# Mutating a minibinder against TrbM

The target is the TrbM protein of Betaproteobacteria, or possibly one domain of it.

Target sequence: MHITGSIAALLLSTLAAPALAANMATCLLDKLPGTQNDVAAQAVFQVCSAEHPGGIQAVPQGDGRGMLGFKSGPECTAKKAGDTRSTAAAQIIGSACIRLYDEPNFFDKFHR

Its binding site combines nonpolar patches on helices with a phenylalanine-rich stretch near the C-terminus. The binder has 91 residues and meets this site mainly through helices 1, 3 and 4.

Starting binder: FDAKYFNILMNGDASDAKDMIDSLKDFFKKNGKGDEAKEFFDELENSPYGKQPFLVYDYGQLLKSYDPDIDEDDFKDFLEDFLDRKLAENQ

A model of the two together, with the target as the first chain:
Amino acid sequence: MHITGSIAALLLSTLAAPALAANMATCLLDKLPGTQNDVAAQAVFQVCSAEHPGGIQAVPQGDGRGMLGFKSGPECTAKKAGDTRSTAAAQIIGSACIRLYDEPNFFDKFHR
Amino acid sequence: FDAKYFNILMNGDASDAKDMIDSLKDFFKKNGKGDEAKEFFDELENSPYGKQPFLVYDYGQLLKSYDPDIDEDDFKDFLEDFLDRKLAENQ
């Protein structure tokens, strides 16, 4: 007598994948604004690095540009870094902003 | 990168960035990519991006990604050796 329950175990669907940020740079720009010290900034950087092990290098140059995006790295930085009191956070925000929003430049031939 | 390098990469100055550029040029030259690296890092050095160690670190890895013949572990060891030396200078 074979009684087989058709229980499709949904337990595998409990894998938490709340990847709200698409890449390292968007993770940083989502989490760094408003940080109050370098210890907090370092913790955010490590969280984003664990979620995006390719780092900023995996992010195509200008990936954030579009109709609703910032028009330049400096515009992005001015908007995103204004609320942080961490020098490290401001620096990281600048790097992510450059990667996502700076216009094509000499380095674009290397971002493919 | 290892978290112990966070401060030198994020808070280092233009002199630290210049040192990293020079070291990266030498690394690529020793690996047969000297002409490509010179062009790349001269342009970086003349840009605002070459004034911040984290950006130099980031762009160095970008160039490495175009040179699959250079061993990734050798490149990683090189960068960590450089960063360890910068940490020792701050003792």

All structures and binding effects described here are computed, not measured. Each mutant is made from and compared with the working design, the best so far. Mutations always refer to the binder.

## D58I+G60A

This pair is expected to hurt binding. In helix 4, binder D58 rests against target I56, while G60 has no steady partner. Isoleucine seems a natural neighbor for I56, but the mutant cannot be placed reliably, leaving the loss unexplained.

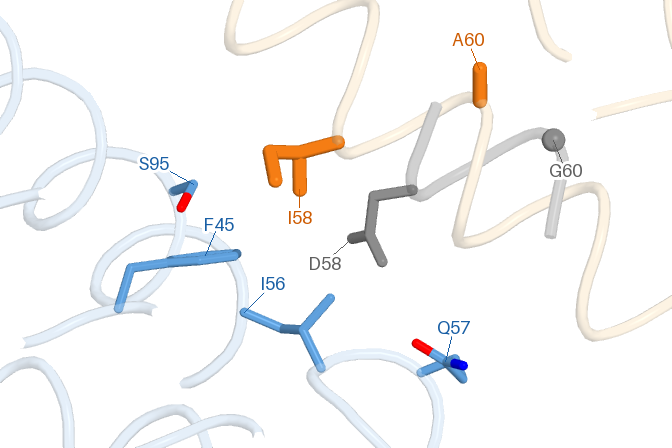
D58I+G60A near target I56 and Q57, with old side chains gray, new ones orange and target residues blue. Here and below, any dashes link polar atoms that lie close in one sampled model; the text counts only contacts that most of the models share.

## E43Y+Y59E

Predicted affinity falls sharply with E43Y+Y59E. Both original side chains touch target F107, and binder E43 also meets F106. Replacing the ring at position 59 with a charge may be costly beside phenylalanine, though no dependable model shows this.

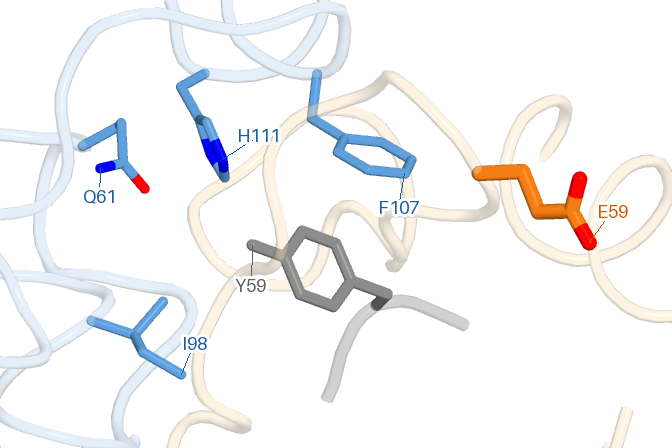
Y59E overlaid on the working design's pose, near target I98 and F107.

## F6Y+L62R+Y66Q

This mutant is expected to be a much weaker binder. Binder F6, in helix 1, nestles among target A41, Q42, F45, A88 and I92, while binder L62 and Y66 touch target H111 and F110, respectively. The new arrangement is uncertain, but burying a hydroxyl and losing a ring could both contribute.

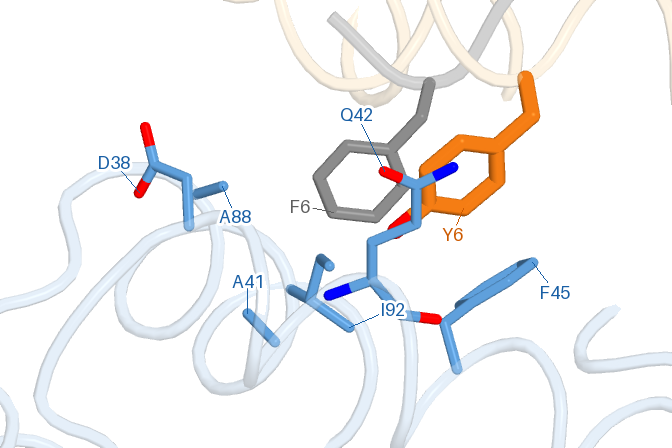
F6Y among target F45, A88 and I92.

## D58T+Q61R+Y66D

These helix 4 mutations are predicted to be damaging together. The original residues lie against target I56, Q57 and F110, respectively. Aspartate is plausibly a poor substitute for tyrosine beside F110, although the mutant's contacts are unresolved.

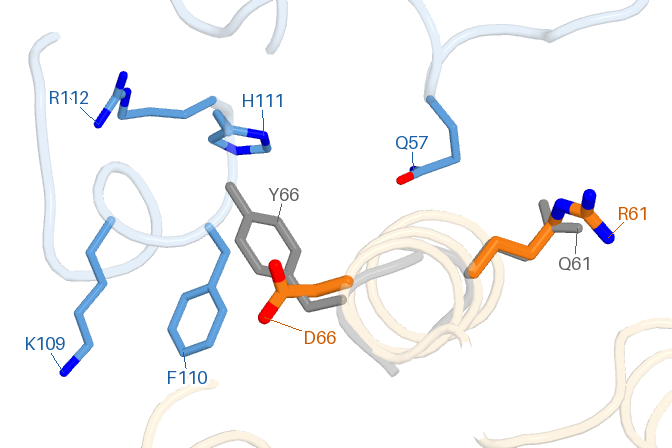
Y66D and Q61R overlaid on the working design's pose, near target Q57 and F110.

## F40Y+L62H

With F40Y+L62H, predicted affinity falls. Binder F40, in helix 3, touches target F107 and F110, and binder L62 touches H111. Both replacements add polarity near these rings, a possible cost, but no reliable complex emerges.

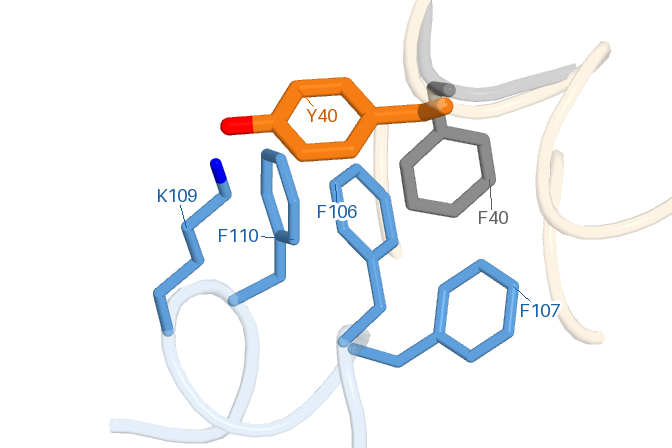
F40Y overlaid on the working design's pose, near target F107 and F110.

## F6L+E39D+L62I

This combination is expected to hurt binding. It shrinks binder F6 in its largely nonpolar pocket, shortens the glutamate that pairs with target K109, and reshapes the side chain beside target H111. The new geometry is unclear, but preserving chemical class may not preserve fit.

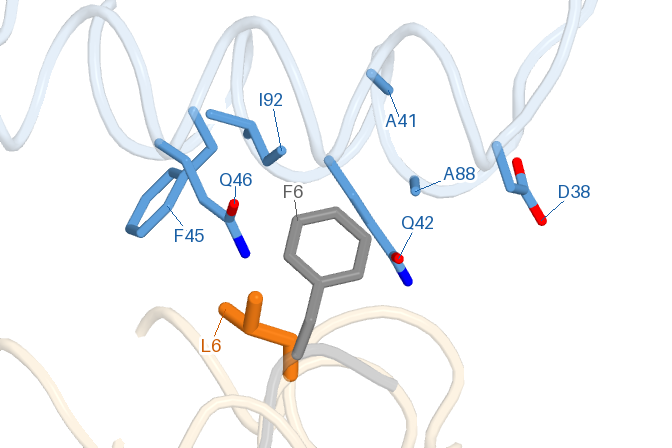
F6L among target Q42, F45, A88 and I92.

## D58I+L62E

Predicted affinity rises greatly with D58I+L62E, which becomes the working design. Binder I58 lies against target I56 and Q57, while position 62 trades its contact with target H111 for a salt bridge to R99. Hydrogen bonds also appear from binder Y59 to target Q61 and from binder Q61 to target Q57.

Because D58I fares poorly alongside G60A, the new charge pair is an attractive explanation, but neither mutation is tested alone.

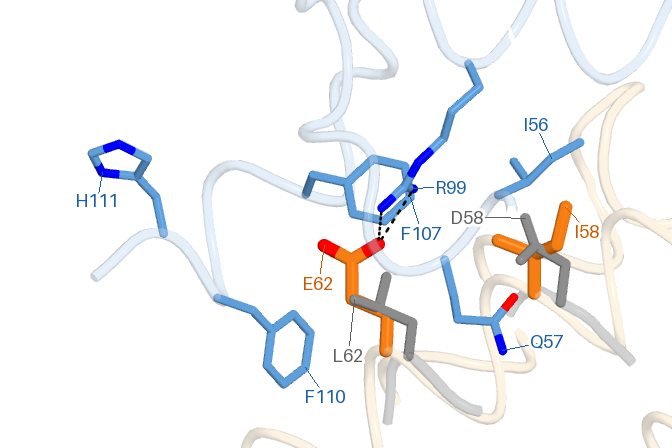
D58I+L62E near target I56, Q57, R99 and H111.

## E43K+D67L

This pair is predicted to be severely damaging. In the working design, binder E43 touches target F106 and forms a salt bridge with K109, whereas binder loop residue D67 has no lasting contact. Charge reversal would remove that bridge, though without a trustworthy structure the cause stays open.

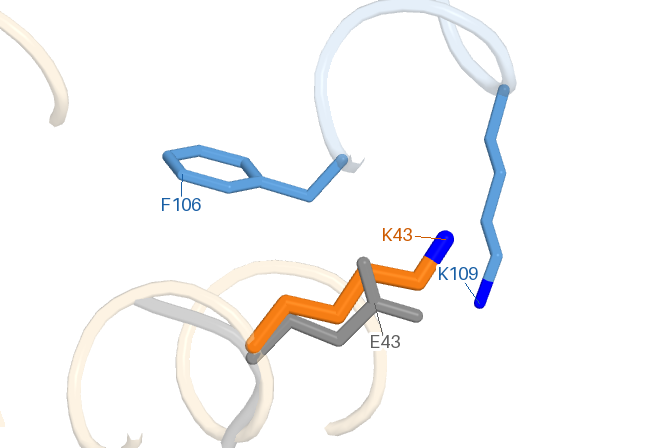
E43K overlaid on the working design's pose, near target F106 and K109.

## E36M+Q61N

A much weaker binder is expected from E36M+Q61N. Binder E36, in helix 3, leans on target F110, and binder Q61 hydrogen-bonds to target Q57. The shorter asparagine might not reach, but its placement is uncertain and methionine may share the blame.

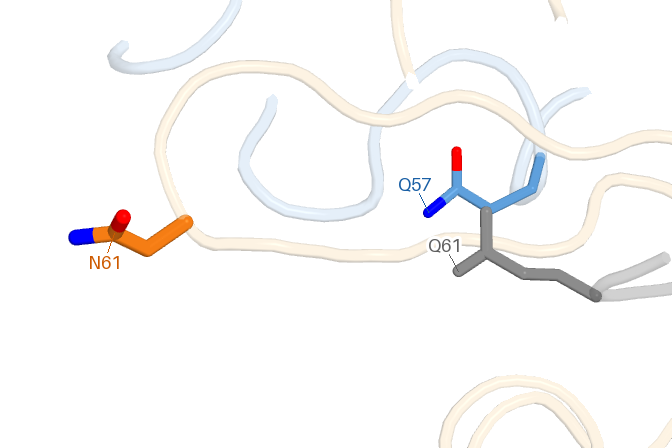
Q61N overlaid on the working design's pose, beside target Q57.

## F6L+L44F+E62F

Predicted affinity drops steeply for this mutant. Phenylalanine at position 62 cannot keep the salt bridge to target R99. Binder F6 also loses its ring, and binder L44 grows bulkier beside target F106. No convincing bound structure emerges to distinguish these possible costs.

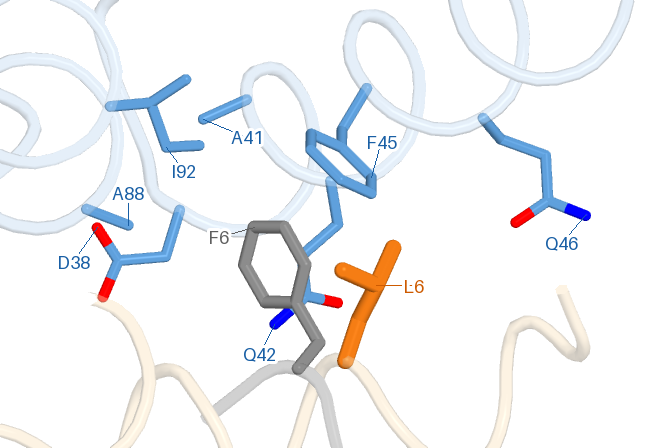
F6L near target F45, A88 and I92.

## E36D+L44G+E62L

Together, these mutations are expected to hurt badly. Restoring leucine at position 62 removes the charge facing target R99. Glycine deletes the side chain against target F106 and may loosen helix 3, while aspartate shortens the one against target F110. How this mutant would dock is unclear.

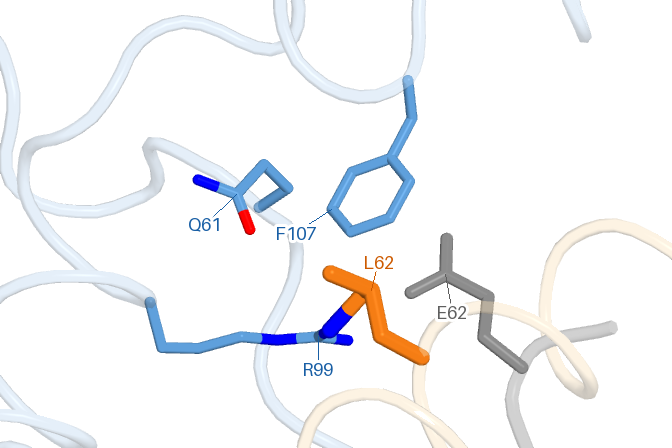
E62L near target Q61, R99 and F107.

## N11E+Y49V

N11E+Y49V is predicted to be very damaging. Binder N11, in helix 1, hydrogen-bonds to target D38, and binder loop residue Y49 touches target I98 and hydrogen-bonds to D102. The new contacts are undetermined, but glutamate could repel D38, and valine offers neither ring nor hydroxyl.

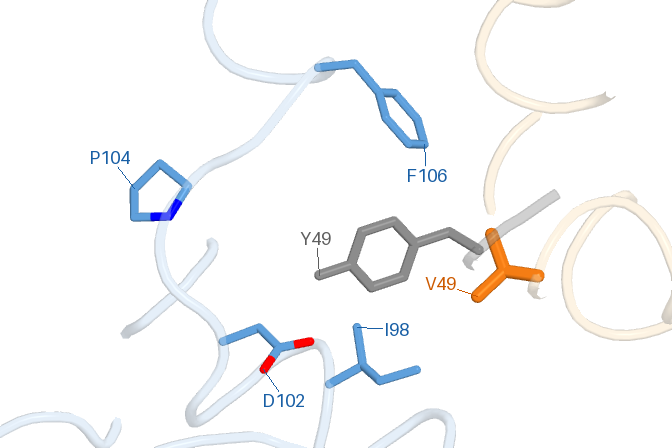
Y49V near target I98, D102 and P104.

## E43K+G60A+D67L

This trio is expected to help binding, and it becomes the working design. Binder K43 gives up the bridge to target K109, hydrogen-bonds to the backbone of N105 and stays against F106. Binder L67 reaches target F110, which binder F40 releases. Binder N11 gains a hydrogen bond to target T87, E36 a backbone hydrogen bond to target K109, and Y59 a contact with target F106.

Only G60A separates this mutant from E43K+D67L, so alanine makes the difference here despite having no steady target contact. It may stabilize helix 4 or adjust its packing. Any such benefit appears to depend on context, since D58I+G60A lowers predicted affinity.

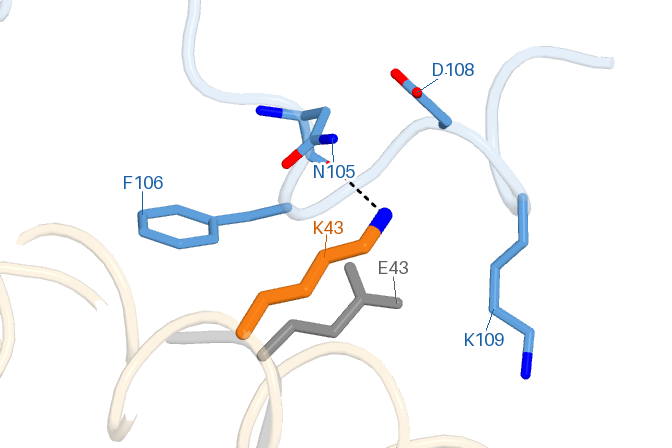
E43K near target N105, F106 and K109.

## E39D+F54W+L63Y

Predicted affinity falls a long way with these mutations. Binder D39 no longer reaches target K109, and Y63 loses leucine's contacts with target F107 and F110. Binder W54 stays against target F45 and I56 and hydrogen-bonds to S95, but the recently gained bonds to target T87, K109 and N105 disappear. The larger rings may shift the whole binder.

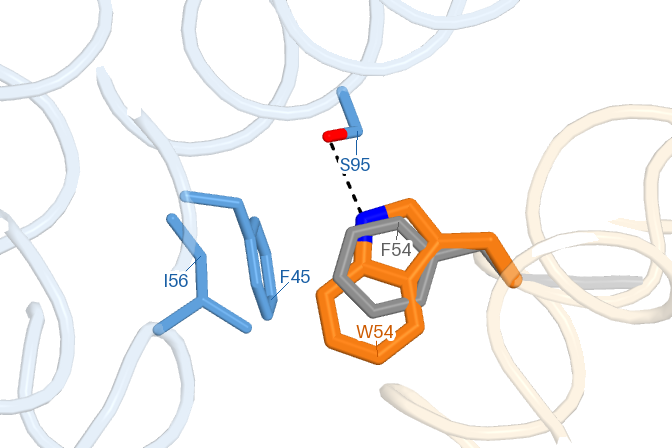
F54W among target F45, I56 and S95.

## A3L+N11D+L63M

This mutant is expected to be a weaker binder. Binder N11 hydrogen-bonds to target D38, T87 and the backbone of A88, whereas aspartate loses those bonds and sets a like charge near D38, a probable penalty. Binder L3 settles against target Q46, which alanine only grazes, but M63 retains target F110 without F107. Binder E39 and L67 also lose their contacts.

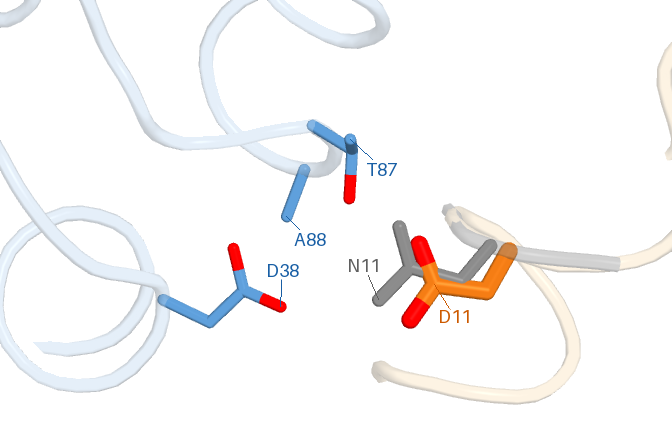
N11D near target D38, T87 and A88.

## M10G+N11D+Y49N

These mutations are predicted to be highly damaging together. Binder M10 covers target F45, A88 and I92, while binder Y49 spans target I98, D102, P104 and F106. The mutant has no well-defined bound position, but lost packing and an acid near target D38 are plausible causes.

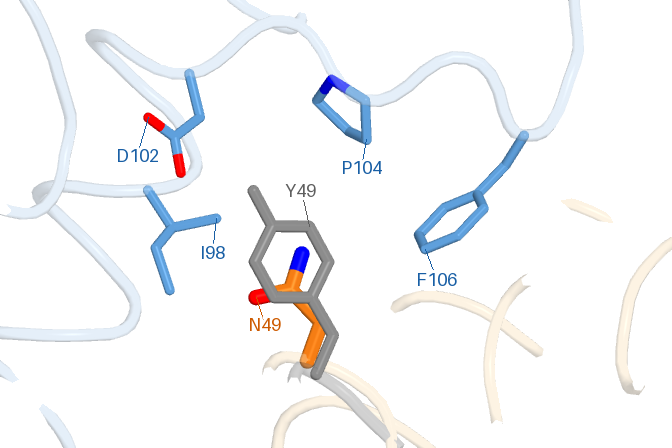
Y49N overlaid on the working design's pose, near target I98, D102 and F106.

## The resulting design

The best design carries E43K+D58I+G60A+L62E+D67L. Its interface is confidently modelled, and it is expected to be a much stronger binder than the starting one.

Final sequence: FDAKYFNILMNGDASDAKDMIDSLKDFFKKNGKGDEAKEFFDKLENSPYGKQPFLVYIYAQELKSYLPDIDEDDFKDFLEDFLDRKLAENQ

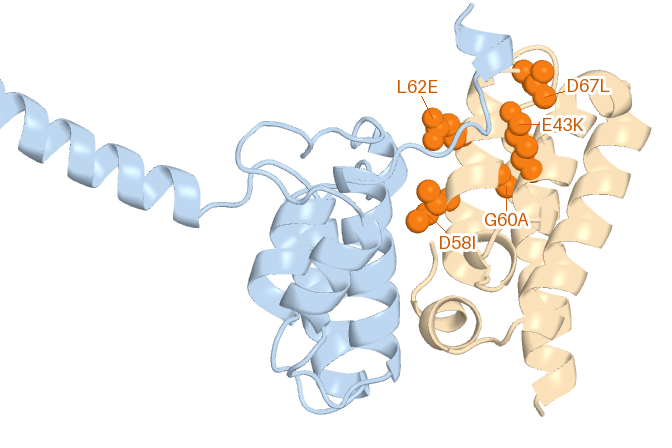
The final complex, with the target pale blue, the binder pale orange and the mutated side chains as orange spheres.

## What TrbM wants from a binder

The predictions favor nonpolar coverage of two regions. Binder F6, M10, F54 and I58 cover the helical surface around target F45, I56 and I92. Binder F40, L44, Y59, L63, Y66 and L67 surround target F106, F107 and F110.

They also favor well-placed polar groups on the binder: glutamate at 62 for target R99, a neutral amide at 11 for target D38 and T87, tyrosine at 49 for target D102, and glutamine at 61 for target Q57. The binder's K43 and L67 are favored together only when alanine occupies position 60.

Since the mutations come in groups, most individual preferences remain inferences. On that footing, the predictions argue against acids facing target D38, loss of the charge facing R99, and smaller or more polar replacements for the binder's aromatic contacts.